# Side-chain replacements in a minibinder against a *Hydrogenimonas* protein

Our target is an endonuclease/exonuclease/phosphatase domain-containing protein from *Hydrogenimonas*.

Target sequence: MKERDIYRFGFLCWNIQKRSLSAEFQHTFSHLLKNYRCDLIALQEVKVAHAGLPGHFQDYHTALSCNFERNGHRFGVMTLSRLPIAQKTLFTTKVREAGIATRKSALLSRHTLHNGKRVALLNLHAINFVPYRLFAKELNRIRELIESVEEESFIVAGDFNTWSAKRQRLLEKVTEKSNLVRLIPENSKDIKSILGRPLDHIYYRGLKALSSIVIDTTVSDHNPIYARFSDG

Starting binder: GLKELIPIAKRILKIIRALIRMLKAQPGYDKDLLIFLRNSKEYFKEVLEEARMQAGEDGDDDDDDDDDDDDDD

The predicted pose of the binder on its target:
Amino acid sequence: MKERDIYRFGFLCWNIQKRSLSAEFQHTFSHLLKNYRCDLIALQEVKVAHAGLPGHFQDYHTALSCNFERNGHRFGVMTLSRLPIAQKTLFTTKVREAGIATRKSALLSRHTLHNGKRVALLNLHAINFVPYRLFAKELNRIRELIESVEEESFIVAGDFNTWSAKRQRLLEKVTEKSNLVRLIPENSKDIKSILGRPLDHIYYRGLKALSSIVIDTTVSDHNPIYARFSDG
Amino acid sequence: GLKELIPIAKRILKIIRALIRMLKAQPGYDKDLLIFLRNSKEYFKEVLEEARMQAGEDGDDDDDDDDDDDDDD
């Protein structure tokens, strides 16, 4: 009798470019879910109708940190989980992009895995079109949120918009202070990049990264990052 | 490529600086527009800095970036 792998879980991180309602996206997402065990999913740039969730989103427990609403739709970061989502903290930036555009958002949540262990997940879409000074100010608010997490097992993932060396250095300083390690997936050159710098990252602690890969797709301008973790 | 980004960012910065000068010369100018232009300038300075770094231009500062006439008052 094969013992169930209760000590392992799959994690997917993906900026979906507001494509969640398209048939092309839903077909690709269905294919990913068939081929990759996704127990936790961190999505950025999600668009969902007020009336209900599209396609396979309905198969998960979900939480949305909404940064704006338009024409009967809500936008933001969404976390999907095979298990009930406990304790949520919704976060939006105080600063708007370009001074008048939208804010950005993050979602902190807790999950109890099949083996009873707790994992915290911070799903983040960082502010981009602002001077470095304002990026740093918002990232410092994220640092405070990261430092508030007491759980041993913790994932911080999303679209960090770290297109410059100075933005990436600040992010590394924040994550290193909290003992978070950057995951380097197979095919990492396929991560969405600006000026040759990847924007999407997975940071983790209190977990073992068993494998990870960037999945090449055409339905978003970002590729999903998939990781398998062991909770130790 | 990245080499072509340097002259583009320099041109964008020149335009933004000119727009700031023109705006400040108008009585009762829109303060929110000035804040937007100043933030845009700082953003593209970061773009230019990053492009130079990746192209191997070790922070050579004999460009017109140092010729900033803006007052921060």

Every structure and outcome here was predicted by a model, and none was measured in an experiment.

## Step 1: E50W

We began with E50W, which was predicted to destabilize the complex severely. Glu50, on the binder's second helix, had lain against the target's Ser164, Leu195 and Arg197, with a hydrogen bond to the Ala165 backbone and a salt bridge to Arg197. With tryptophan there, the binder could not be placed reliably. A bulky, neutral ring probably could not stand in for that carboxylate, and we kept the starting design.

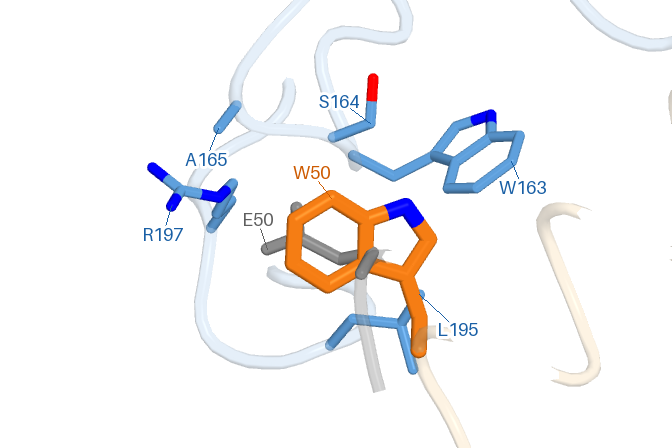
E50W near the target's Ser164, Ala165, Leu195 and Arg197, with the old side chain gray, the new one orange and target residues blue. Each close-up shows one of several predicted models, with close polar atoms joined by dashes; the text goes by what most predictions agree on, which may be fewer bonds.

## Step 2: E46I

With E46I, a helical turn earlier, predicted binding was also far weaker. The binder's Glu46 had touched the target's Trp163, Ser164, Lys166 and Arg167, hydrogen-bonding to the serine and pairing with the arginine's charge. Isoleucine can do neither, which may explain why no dependable pose emerged. The replacement was dropped.

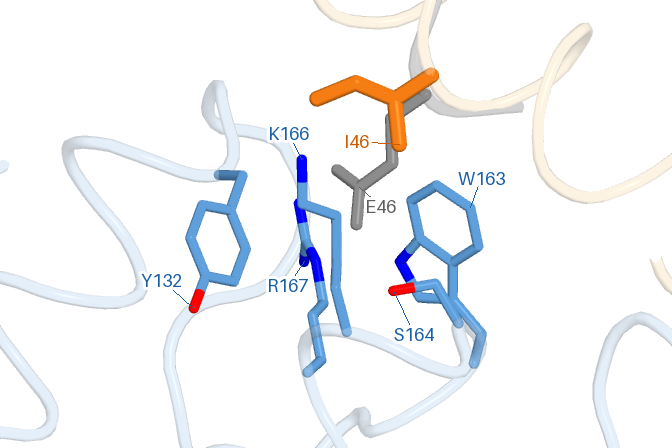
E46I laid onto the earlier pose, beside the target's Trp163, Ser164, Lys166 and Arg167.

## Step 3: E46L

Computed binding went down sharply with E46L too, and it was discarded. This time we had contacts to examine. Leucine still rested against the target's Trp163, Ser164 and Lys166, but the hydrogen bond and salt bridge were gone, and some contacts shifted elsewhere. Since leucine suits a helix well, the likely problem at binder position 46 was the missing polar chemistry.

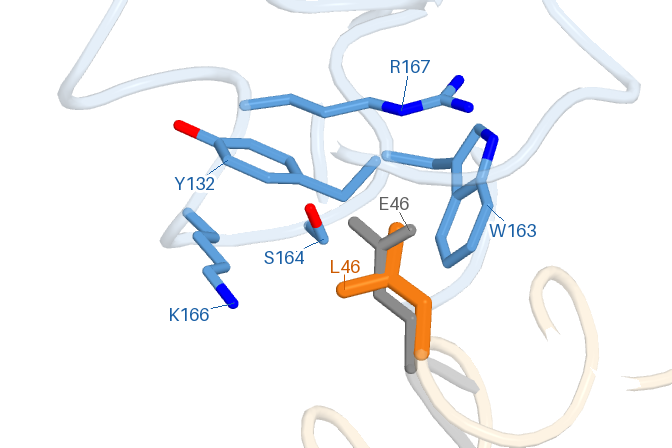
E46L with the target's Tyr132, Trp163, Ser164, Lys166 and Arg167.

## Step 4: E42A

E42A left predicted binding about the same. The binder's Glu42 had leaned on the target's Pro131, and alanine did so too, suggesting that this contact needed neither length nor charge. Elsewhere, the binder gained contacts with the target's Gly99 and Ile100 and lost a hydrogen bond to Arg133. The starting design remained the best design so far.

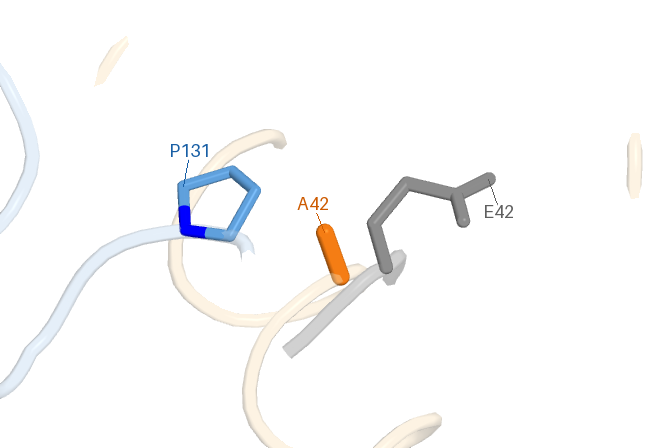
E42A next to the target's Pro131.

## Step 5: Q54P

Q54P was predicted to destabilize the complex and was not kept. Gln54, late in the binder's second helix, had formed a hydrogen bond to the backbone of the target's Leu195. Proline made no lasting contact with the target. It cannot donate a hydrogen bond and tends to disrupt helices, and either could have contributed.

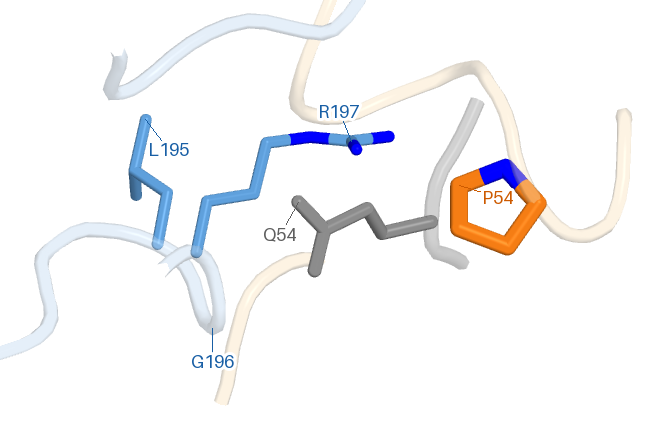
Q54P near the target's Leu195, Gly196 and Arg197.

## Step 6: N39T

Predicted binding was stronger with N39T, which became the best design so far. The binder's Asn39 had touched the target's Pro131 and hydrogen-bonded to Arg133, whereas threonine settled against Ala98 and Phe129. Its methyl group plausibly suited these nonpolar neighbors better than an amide did.

The binder's Asp32 and Ile35 also reached the target's Gly99–Ile100 loop. But similar contacts had appeared with E42A to no benefit, so they were probably not the whole explanation.

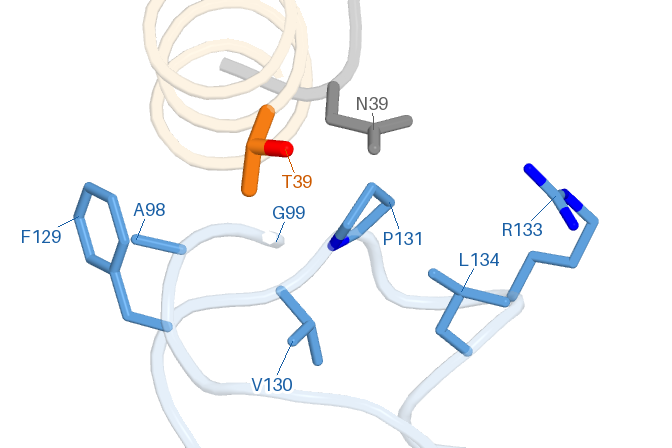
N39T among the target's Ala98, Phe129, Pro131 and Arg133.

## Step 7: D68A

Now on the Thr39 design, D68A made no real difference to computed binding. Position 68 lay in the binder's acidic tail, where neither aspartate nor alanine held on to the target. The binder's Glu46 picked up a contact with the target's Lys166, to no evident effect, and we kept Asp68.

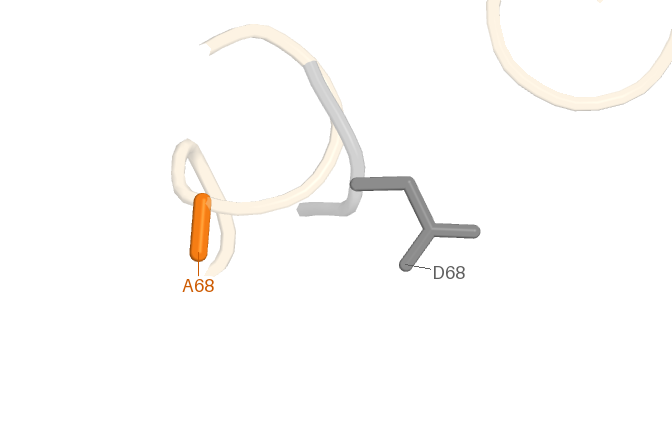
D68A with the old binder laid onto the new pose and no target residue close enough to draw.

## Step 8: E42T

Computed binding went down with E42T, so Glu42 stayed. Threonine still touched the target's Pro131, but the surrounding contacts rearranged. The binder's Thr39 left the target's Phe129, its Tyr43 lost a hydrogen bond to Trp163, and its Glu46 moved from Trp163 toward Pro131 and Tyr132. Recall that alanine had been tolerated here. Threonine branches right beside the backbone, and that shape may have disturbed how the helix sat.

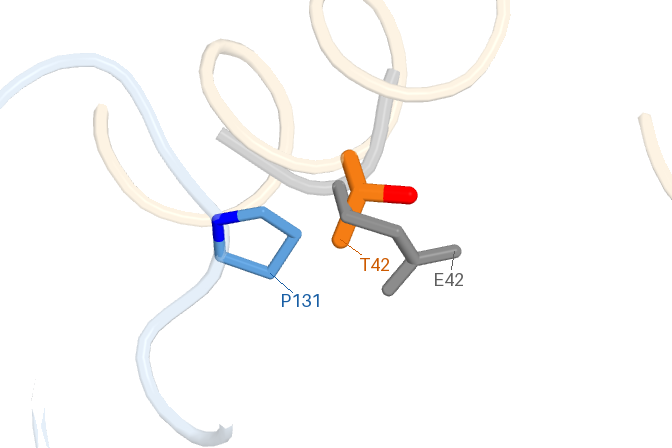
E42T beside the target's Pro131.

## Step 9: D32L+F36L+S40R+E46Y

Together, D32L+F36L+S40R+E46Y were predicted to destabilize the complex greatly, and all were discarded. Along the binder's second helix, Asp32 had touched the target's Ile100, Phe36 its Ala98 and Ile100, and Ser40 its Phe129, while Glu46 had bonded to Ser164 and Arg167. The variant had no trustworthy pose. Given the earlier results at position 46, losing that glutamate was a reasonable suspect, though this step could not isolate it.

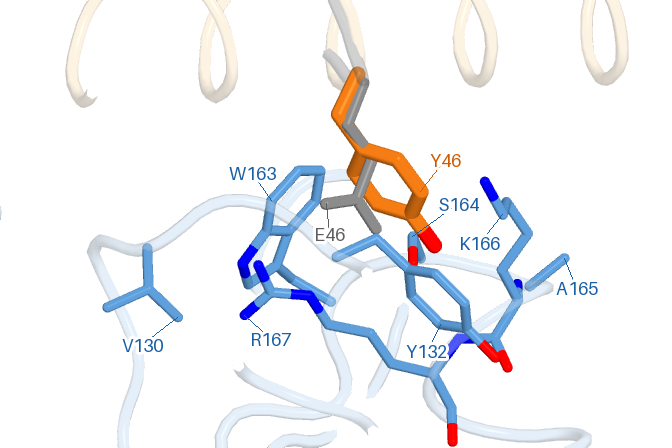
E46Y laid onto the earlier pose, near the target's Trp163, Ser164 and Arg167.

## Step 10: F36Y

Predicted binding was essentially unchanged by F36Y. Like phenylalanine, tyrosine at binder position 36 lay against the target's Ala98 and Ile100. The ring apparently made the contact, with the added hydroxyl contributing little. We carried Phe36 forward.

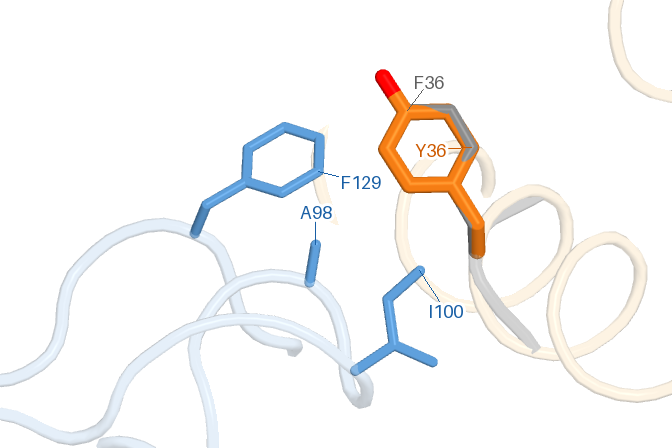
F36Y with the target's Ala98, Ile100 and Phe129.

## Step 11: P7A+T39L+E42G+Y43F

P7A+T39L+E42G+Y43F was predicted to stabilize the complex, giving us a new best design so far. The binder's Leu39 kept threonine's contact with the target's Ala98 and exchanged Phe129 for Pro131 and Leu134. Its Phe43 gave up tyrosine's hydrogen bond to the target's Trp163, but still met Phe129 and Trp163 and now also Asn128 and Val130.

Meanwhile, the binder's Gly42 only grazed the target's Pro131, and its Glu46 gained a hydrogen bond to the Tyr132 backbone. Position 7, in the binder's first helix, stayed clear of the target, though alanine may have steadied that helix. Better hydrophobic packing is an appealing explanation, but no single replacement can take the credit.

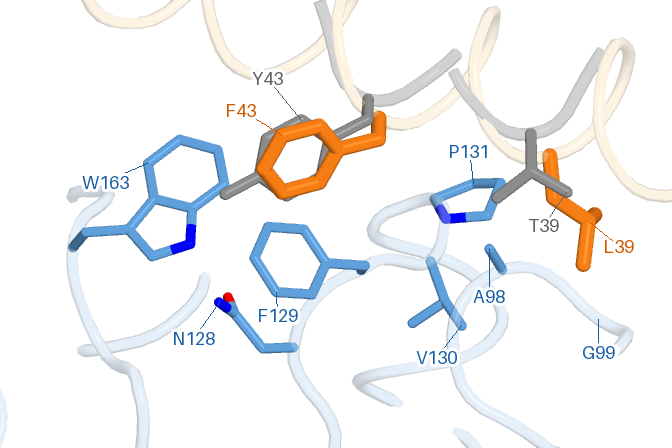
Y43F and T39L against the target's Ala98, Asn128, Phe129, Val130, Pro131 and Trp163.

## Step 12: L39V+G42V+V47I+Q54N

With L39V+G42V+V47I+Q54N, computed binding went down steeply, and we kept none of them. The binder docked differently. Its Val39 touched the target's Phe129 instead of Ala98, Pro131 and Leu134, and its Val42 moved onto Val130 and Trp163. Binder position 47 left the target's Trp163 and merely brushed Leu195, while Asn54 lost glutamine's backbone hydrogen bond. Valine's branching at 42 recalled threonine's, but we could not separate the causes.

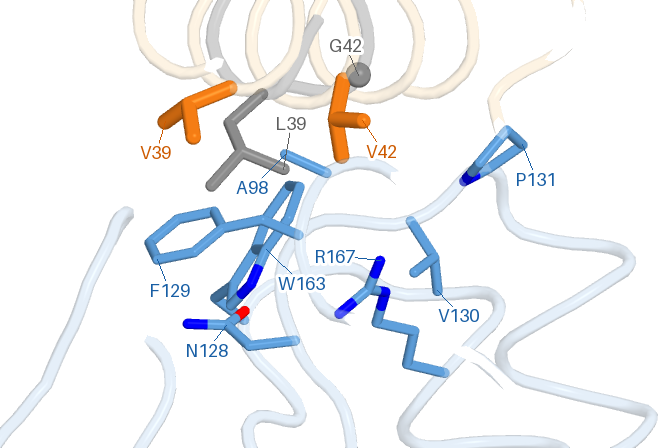
L39V and G42V with the old binder laid onto the new pose, near the target's Phe129, Val130, Pro131 and Trp163.

## Step 13: D64T

Computed binding held steady with D64T. This was another position in the binder's tail, and neither aspartate nor threonine made lasting contact with the target. The best design so far stood.

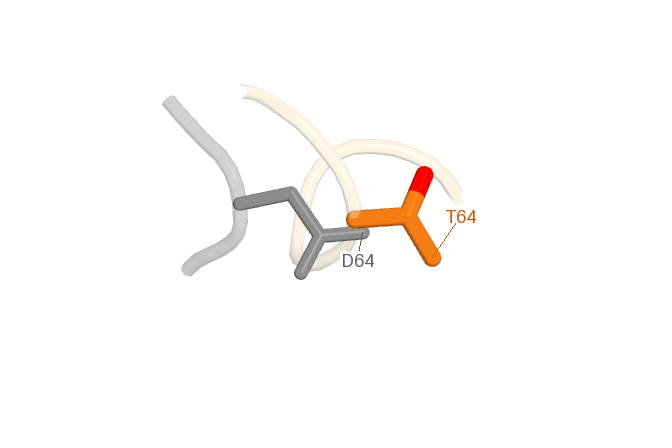
D64T, with no target residue near enough to draw.

## Step 14: Q54Y

Q54Y made predicted binding much weaker and was dropped. In place of glutamine's hydrogen bond to the target's Leu195 backbone, tyrosine only skimmed Leu195 and Gly196. The binder's Ile35 also lost touch with the target's Gly99, and its Glu46 lost packing against Arg167. Proline, asparagine (among other changes) and tyrosine had all lacked that hydrogen bond, suggesting that position 54 needed a donor of glutamine's reach and flexibility.

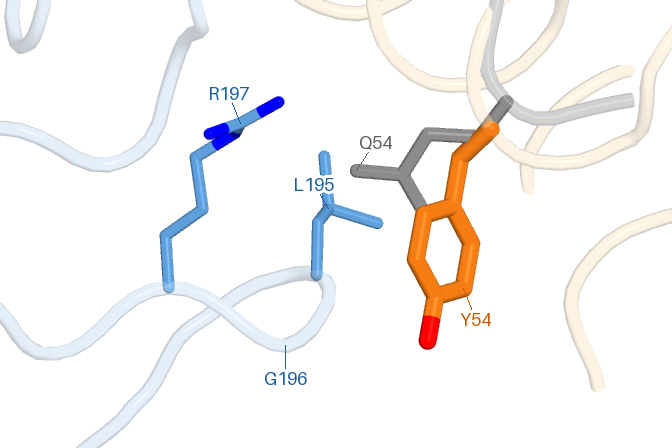
Q54Y beside the target's Leu195, Gly196 and Arg197.

## Step 15: D72S

D72S was predicted to leave the complex about as stable as before. Near the tip of the binder's tail, neither aspartate nor serine engaged the target consistently, so this charge seemed to matter little. Asp72 stayed.

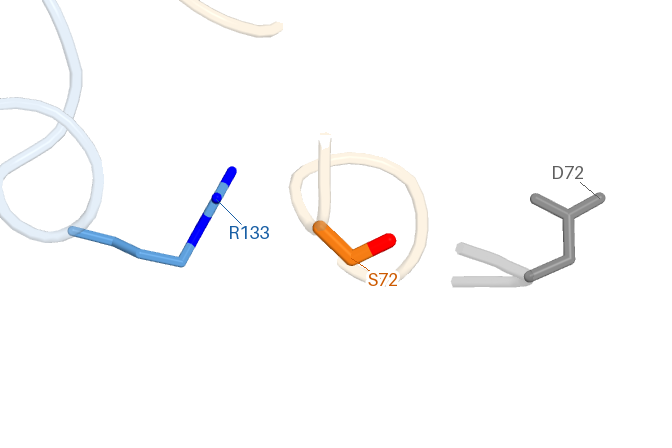
D72S with the old binder laid onto the new pose and the target's Arg133 drawn.

## Step 16: D61P

After D61P, predicted binding was again much the same, and we kept Asp61. Neither residue had a stable target contact. Compare this with proline at binder position 54: here it fell in a loop, with no helix to interrupt and no bond to the target to lose.

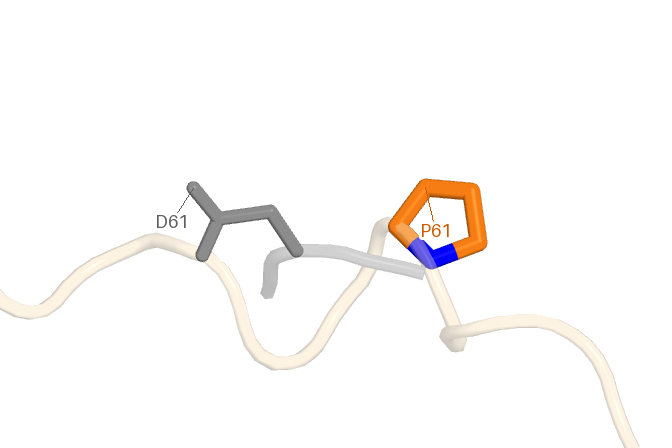
D61P with the old binder laid onto the new pose and no target residue within drawing range.

## Step 17: S40T

S40T scarcely moved computed binding and was not adopted. By now, Ser40 on the binder's second helix had no persistent target contact, and threonine only just reached the target's Ala98. That touch was presumably too light to matter.

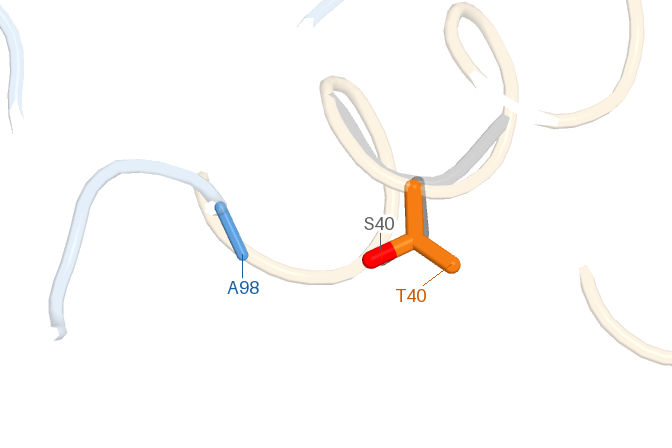
S40T near the target's Ala98.

## Step 18: D32K

Reversing a charge with D32K left predicted binding roughly level, so Asp32 remained. The binder's aspartate had rested on the target's Ile100. Lysine made only glancing contact there, and the binder's Ile35 slipped away from the target's Gly99. This edge of the interface seemed forgiving, perhaps because isoleucine offers no charge to pair with.

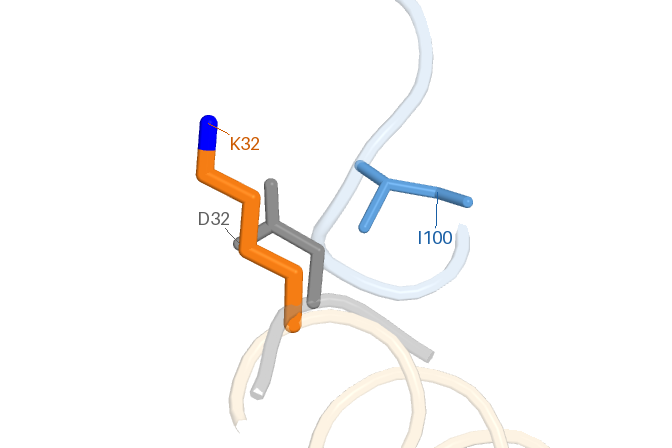
D32K next to the target's Ile100.

## The resulting design

The best design overall came from step 11 and differed from the start by P7A+N39L+E42G+Y43F. Its predicted binding was far stronger than the starting design's, and its interface was modelled with confidence.

Final binder: GLKELIAIAKRILKIIRALIRMLKAQPGYDKDLLIFLRLSKGFFKEVLEEARMQAGEDGDDDDDDDDDDDDDD

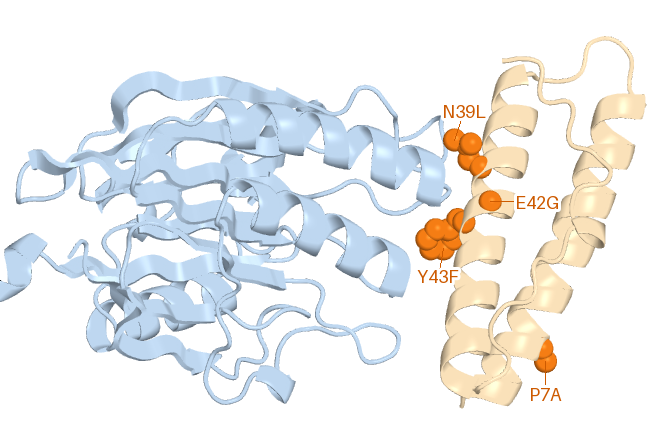
The whole final complex, with the target pale blue, the binder pale orange and side chains that differ from the start as orange spheres.

## What this target wants from a binder

The predictions favored a helix with a hydrophobic stretch followed by precisely placed polar side chains. In the hydrophobic stretch, they favored an aromatic ring at binder position 36 against the target's Ala98 and Ile100. Leucine at 39 met Ala98, Pro131 and Leu134, and phenylalanine at 43 met Asn128 through Val130 and Trp163, although those two were only tested together with other replacements. The binder's Val47 also rested on the target's Trp163, and its Leu5 on Leu195.

In the polar stretch, the predictions favored keeping the binder's Glu46 for the target's Tyr132 backbone, Ser164 and Arg167, its Glu50 for the Ala165 backbone and Arg197, and its Gln54 for the Leu195 backbone. The binder's Glu49 paired with the target's Lys166 but was never varied.

They disfavored hydrophobic or aromatic substitutes at binder positions 46 and 50, proline or tyrosine at 54, and probably side chains branched next to the backbone at 42, where small residues were tolerated. The single replacements tried at 32, at 40 and in the acidic tail made little difference to predicted binding.